The target is large ribosomal subunit protein eL33.

Target sequence: MSEQQTKHIRGVIMGYRRGSNTQYNNQVLVKVFIEPKLVGTLVGAKVIASDRYGNVYRGKIIRIHSFNKSIAVVVFKPNIPGQMIGQLVTIIPRR

Starting nanobody, numbered sequentially along the chain: QVQLQESGGGLVQAGGSLRLSCAASGIGGRNYAMAWYRQTPGKQRERIAIIVDEELIFYVDSVKGRFTISRDDAKNTMYLQMNSLIPEDTAVYYCNLELYSRYTSTNFWGRGTQVTVSS

Predicted complex (target, then binder):
Amino acid sequence: MSEQQTKHIRGVIMGYRRGSNTQYNNQVLVKVFIEPKLVGTLVGAKVIASDRYGNVYRGKIIRIHSFNKSIAVVVFKPNIPGQMIGQLVTIIPRR
Amino acid sequence: QVQLQESGGGLVQAGGSLRLSCAASGIGGRNYAMAWYRQTPGKQRERIAIIVDEELIFYVDSVKGRFTISRDDAKNTMYLQMNSLIPEDTAVYYCNLELYSRYTSTNFWGRGTQVTVSS
């Protein structure tokens, strides 16, 4: 039972993803606190956010929005409410 | 080794202003996020502001409109301009730096600077 090394990266919720004429309400932009050259390794990583009431939102990085700025697209279930913008998240890389 | 040095704390009358600074060394060209936390005795440390770049800034409601966080990347220094201070702002203010990491979040903390707001 050696615990496998748990790796945590932090990030901050930036807002909802938008296309030219489309807002993707289930997709959220997260600024990831990792060096830009490494952000691509996080596709598939789990994302955990909590609000001030103790509700837990769980998500997964589905793609990288900007490699140069370390911005990932995350799908959360349940969907993140707007007041979660600016909240910190924990990112758990895939094993 | 990353080191953080806070300055600018002190005693100020209500309604006054202070500017806190946090200088970071040992970064070695790596990227990072910075935040200000504060703590009163008997309470948990609270993050009051975070800055990731000059454009991505968030505040808690209790300080919005009164405090302004900024950073100077050339000097690896973060600032907190604190205006319209009230006695409830009395706390130890800590600089926090989250160094970008491949596999683990690495947090560094300053030693704290006392801010005391008298009525």

All structures here are computed, and each outcome reflects how a model rates the predicted interface, with nothing measured in the lab.

Q: What happens in round 1, when the binder takes I50L in CDR2 and Y100I in CDR3?

A: Predicted affinity is about the same, so the starting sequence remains the working design. Where I50 only grazes target F33 and L88, L50 rests against target V12. I100 keeps the tyrosine's contacts with target F33 and I34. Binder R102 and S105 also gain contacts, with no net benefit.

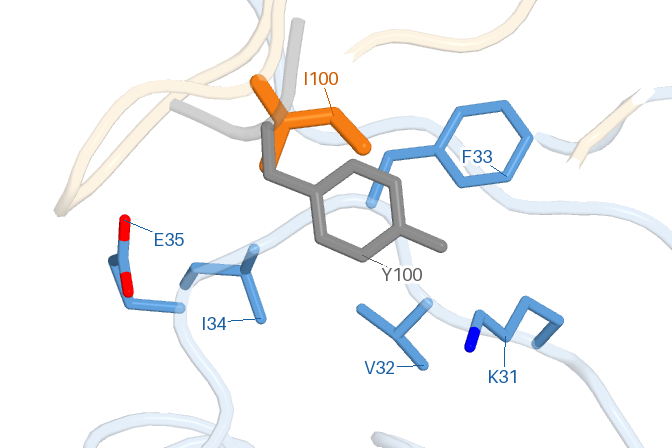
Y100I near target F33 and I34, with the old side chain in gray, the new one in orange and target residues in blue. These views use one predicted model apiece and draw its polar contacts as dashes; the text goes by what most predictions agree on, which may be fewer bonds.

Q: How does the binder fare with I50A in CDR2 and R102F in CDR3?

A: It is expected to be a much weaker binder. Beforehand, I50 lies near target F33 and L88, and R102 leans on target L38. The variant cannot be placed reliably, so its contacts are unknown, and neither mutation can be blamed alone.

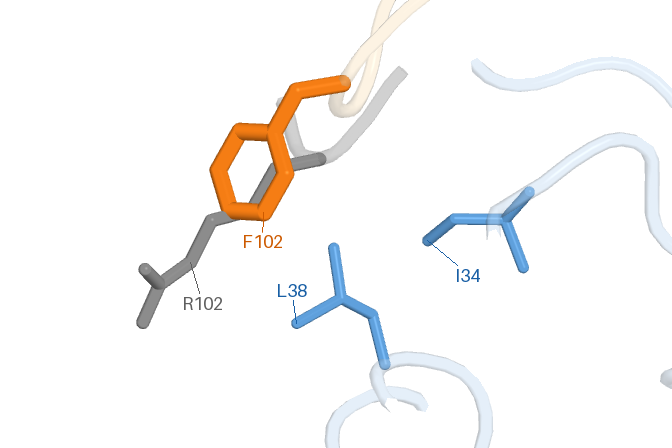
R102F beside target I34 and L38.

Q: What about L56M in CDR2 together with E98S in CDR3?

A: The pair is predicted to destabilize the complex greatly. L56 normally sits against target M14 and K31, and E98 against target R10 and F33. Serine removes a negative charge beside that arginine, which may matter, but there is no dependable model of this complex and the methionine could also contribute.

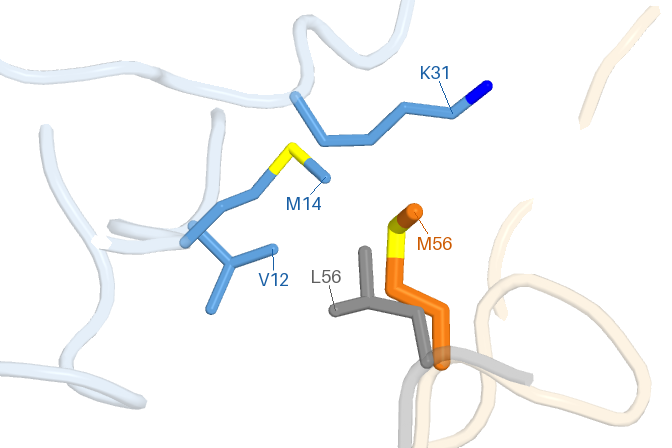
L56M laid onto the earlier design's pose, with target V12, M14 and K31.

Q: What does Y100R do on its own?

A: It is expected to reduce affinity sharply. The binder's tyrosine lies against target F33 and I34, whereas the arginine variant finds no convincing binding position. A charged group is probably a poor substitute for an aromatic ring on this hydrophobic patch.

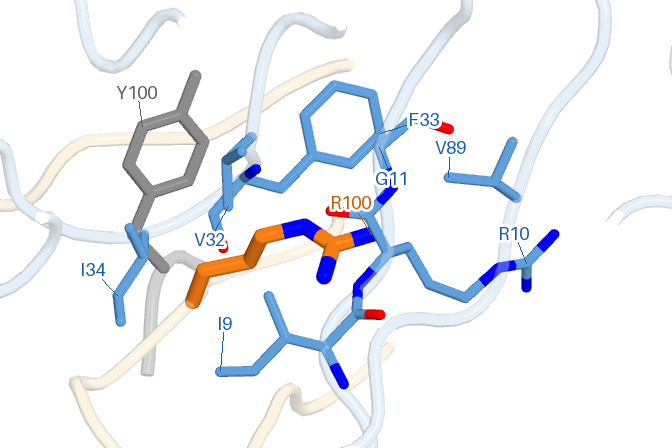
Y100R overlaid on the earlier design's pose, among target I9, R10, F33 and I34.

Q: Round 5 tries Y103M in CDR3. What follows?

A: Predicted affinity hardly moves, and the mutation is not kept. Y103 only brushes target K7, and M103 is just as loosely engaged with target I9 and L38. Neither side chain appears to contribute much in this design.

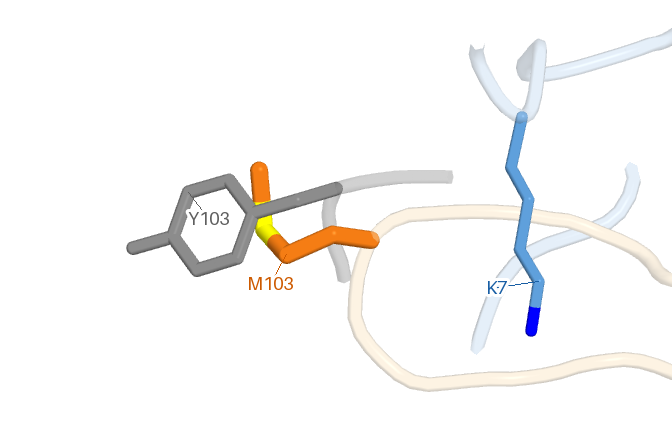
Y103M near target K7.

Q: What is the effect of combining Y100P and R102Q in CDR3?

A: Predicted affinity is far lower. The mutations replace the side chains that meet target F33, I34 and L38, and no trustworthy arrangement of the complex emerges. Proline both removes the aromatic ring and constrains the backbone, a plausible cost that cannot be separated from that of R102Q.

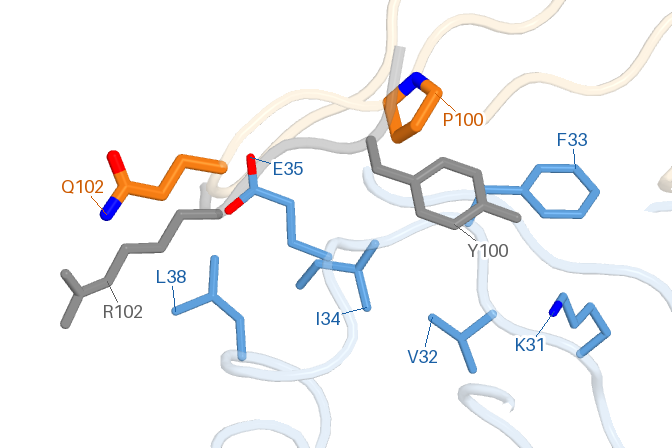
Y100P and R102Q with target F33, I34, E35 and L38.

Q: How does S105T, further along CDR3, turn out?

A: It is expected to enhance affinity, and it enters the working design. S105 skims target H8, I9 and R10. T105 nestles against target R10 and F33 and hydrogen bonds to the backbone of both, although binder E98 stops packing against R10. Threonine keeps the hydroxyl and adds a methyl group, which likely fills space and helps orient the side chain.

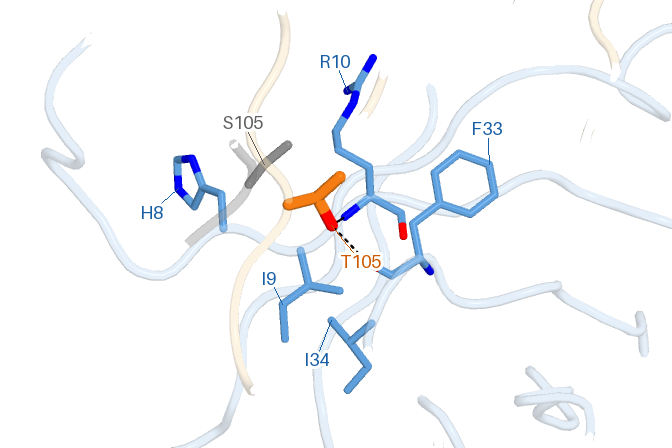
S105T among target H8, I9, R10 and F33.

Q: With T105 in place, what does Y100Q do?

A: This variant is expected to be a weaker binder. Q100 still meets target F33 but loses I34, and the nanobody shifts. Binder I50 and Y103 gain packing, while hydrogen bonds from binder R47 to target G86 and from binder S101 to target E35 disappear. A polar amide probably covers the hydrophobic patch less well than the ring.

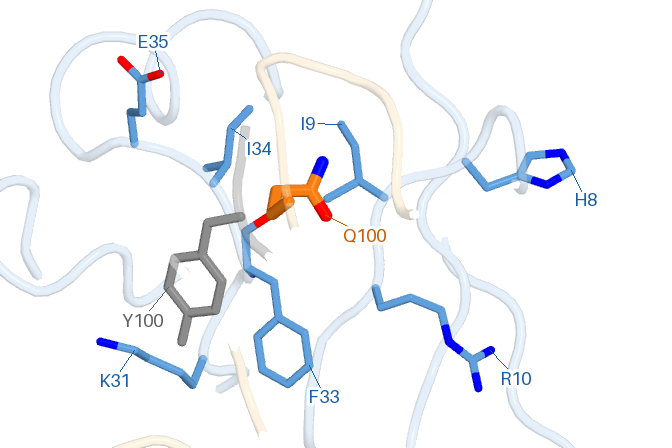
Y100Q near target F33, I34 and E35.

Q: And Y100V?

A: Predicted affinity is lower than for the working design. Like tyrosine, valine touches target F33 and I34, but the surrounding loop loosens. Binder S101 loses its backbone hydrogen bond with target E35, and binder Y103 and T105 lose packing against target L38 and F33, respectively. Hydrophobic character alone seems insufficient here.

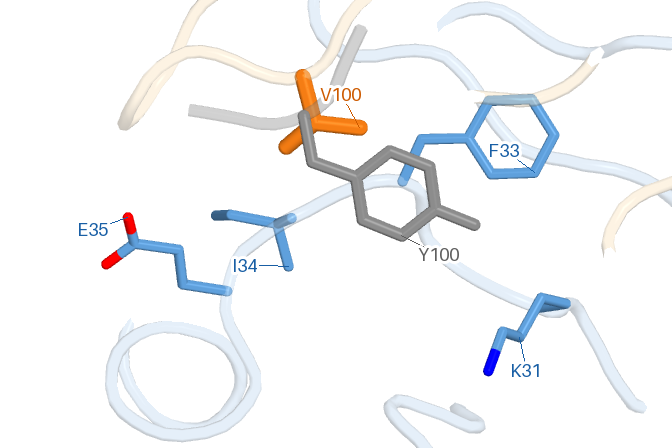
Y100V alongside target K31, F33, I34 and E35.

Q: Round 10 makes L56R in CDR2. What is the result?

A: The mutation is predicted to destabilize the complex. Leucine contacts both target M14 and K31, while arginine retains only M14. Leucine can lie along the hydrocarbon part of a lysine, whereas arginine may be repelled by its positive charge.

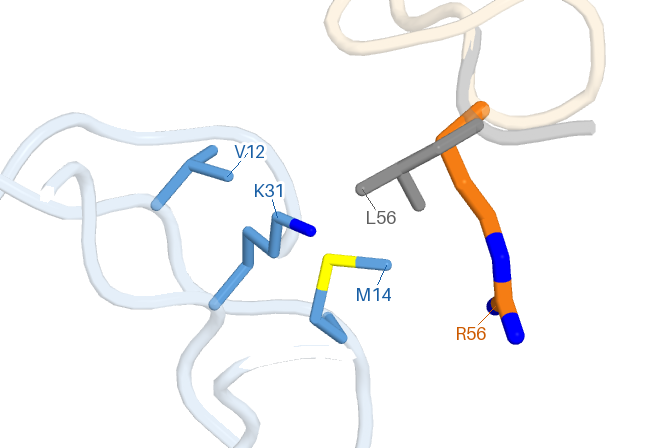
L56R with target V12, M14 and K31.

Q: What comes of A33V in CDR1 plus F58L in CDR2?

A: Affinity is expected to stay roughly level, so neither is carried forward. Binder residue 33 meets target F33 as either alanine or valine. L58 keeps the phenylalanine's contacts with target V12 and G86 but not I85. Gains and losses along CDR3 accompany the pair and may offset one another.

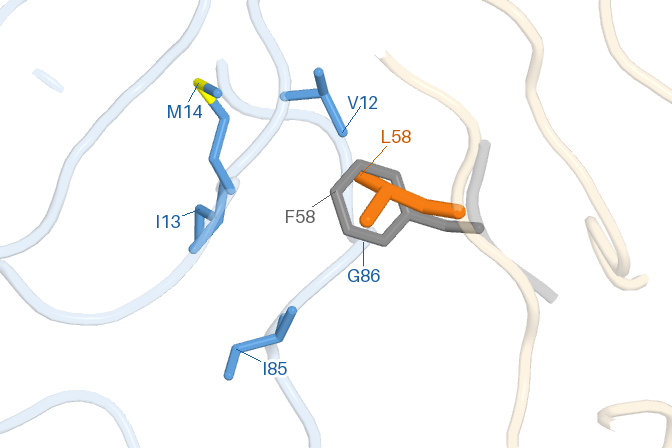
F58L next to target V12, I85 and G86.

Q: How does R102G affect the design?

A: It is predicted to stabilize the complex and joins T105 in the working design. By this stage R102 makes only glancing contact with target I34, E35 and L38. G102 hydrogen bonds through its backbone to target E35, and binder Y103 now packs against target I9 and I34 and hydrogen bonds to T41. Glycine's small size and flexibility may let the loop settle closer, outweighing the hydrogen bonds lost from binder S101 to target E35 and from binder T105 to target F33.

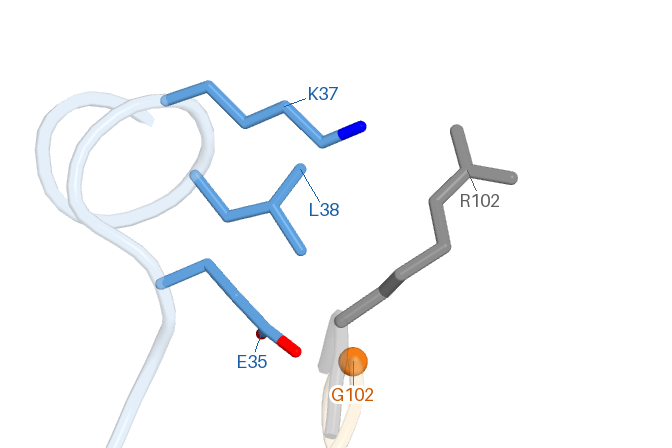
R102G beside target E35, K37 and L38.

Q: What does F58I do in round 13?

A: It is expected to reduce affinity. The binder's phenylalanine spans target V12, I85 and G86, but isoleucine reaches only G86, and new contacts from binder E98 and F108 do not compensate. Leucine kept V12 in the neutral pair of round 11, which suggests that reaching this valine matters.

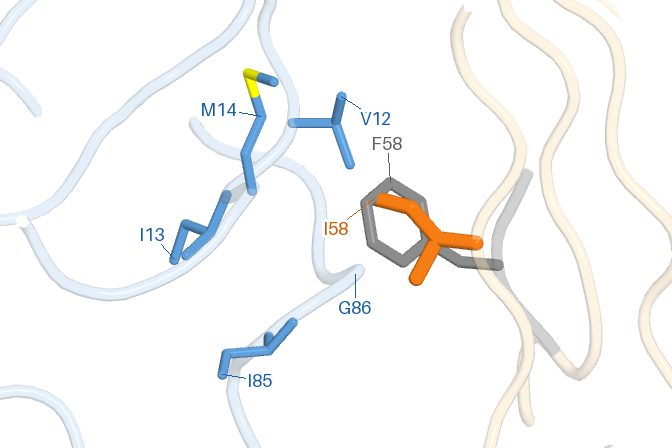
F58I near target V12, I85 and G86.

Q: What happens when A33P in CDR1 is paired with N107E in CDR3?

A: Predicted affinity is higher, and both mutations pass into the working design. Like the alanine, binder P33 rests on target F33. E107 gives up the asparagine's packing and backbone hydrogen bond with target Q4 and only grazes E3 and Q4, while binder E98 regains its packing against target R10. These contacts do not clearly explain the gain, and neither mutation can be credited alone.

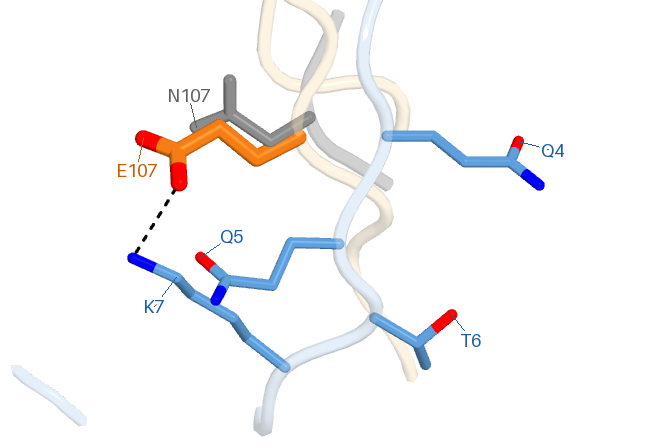
N107E with target Q4, Q5, T6 and K7.

Q: How does T106V in CDR3 compare with the working design?

A: Predicted affinity is essentially unchanged, so threonine stays. T106 lightly touches target Q4, Q5 and T6, and the similarly shaped valine sits more snugly against Q4 and Q5. Closer packing on this polar stretch apparently adds little.

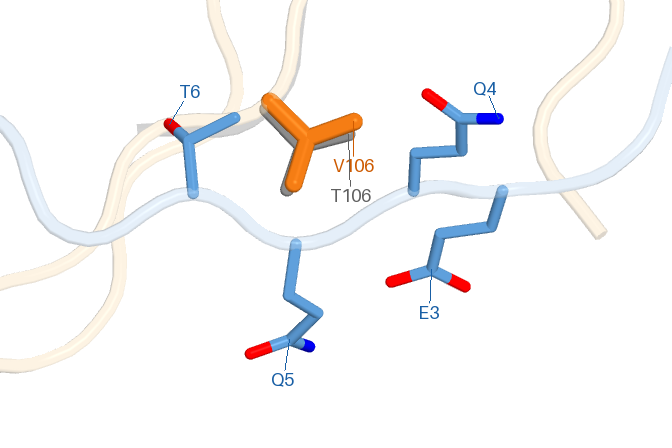
T106V along target E3, Q4, Q5 and T6.

Q: What is the outcome of Y100L?

A: A weaker binder is expected, and tyrosine is retained. Leucine holds on to target F33 but not I34. Binder G102 also loses its hydrogen bond to target E35, binder E98 loses packing against target R10, and binder Y103 trades target I9 for P93. The tyrosine may support the wider loop as well as making its own contacts.

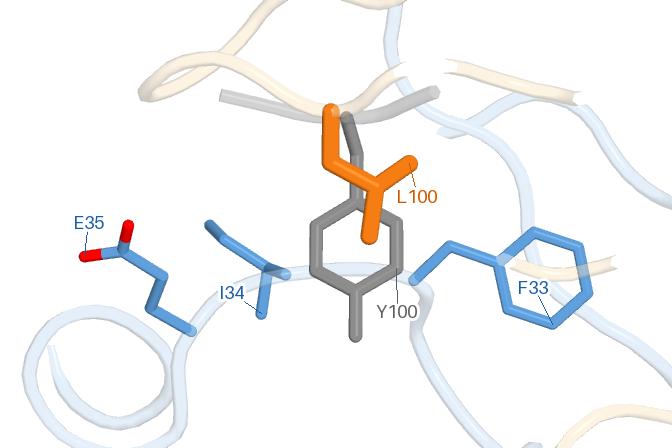
Y100L beside target F33, I34 and E35.

The best design overall carries A33P, R102G, S105T and N107E. It is expected to be a much stronger binder than the starting nanobody, and its interface is modelled with confidence.

Final sequence: QVQLQESGGGLVQAGGSLRLSCAASGIGGRNYPMAWYRQTPGKQRERIAIIVDEELIFYVDSVKGRFTISRDDAKNTMYLQMNSLIPEDTAVYYCNLELYSGYTTTEFWGRGTQVTVSS

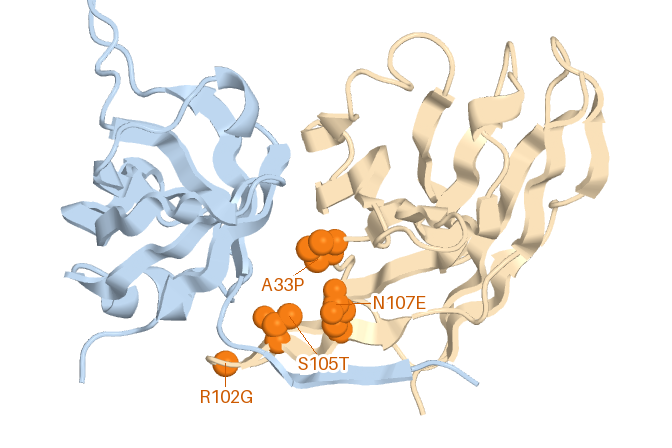
The whole final complex, with the target in pale blue, the binder in pale orange and side chains that differ from the start as orange spheres.

The predictions favor a binder that covers the hydrophobic patch at target F33 and I34. Binder Y100 contacts both, with P33 and V52 also against F33. Every lone replacement of Y100 lowers predicted affinity, arginine most of all, and isoleucine is tolerated in its only test, alongside I50L.

In the rest of CDR3, the models prefer glycine at 102 and threonine at 105. With that loop, binder Y103 lies against target I9, I34 and L42 and hydrogen bonds to T41, while the acidic binder E98 forms a salt bridge with target R10. Binder P33 and E107 are supported only as a pair.

In CDR2, the predictions favor hydrophobic side chains with enough reach: L56 against target M14 and K31, and F58 across target V12, I85 and G86. Binder R30 against target E35, and framework R47 against target Q87 and L88, complete the interface, though neither is varied. The predictions argue against arginine at binder position 56 or 100, isoleucine at 58, and glutamine, valine or leucine in place of Y100.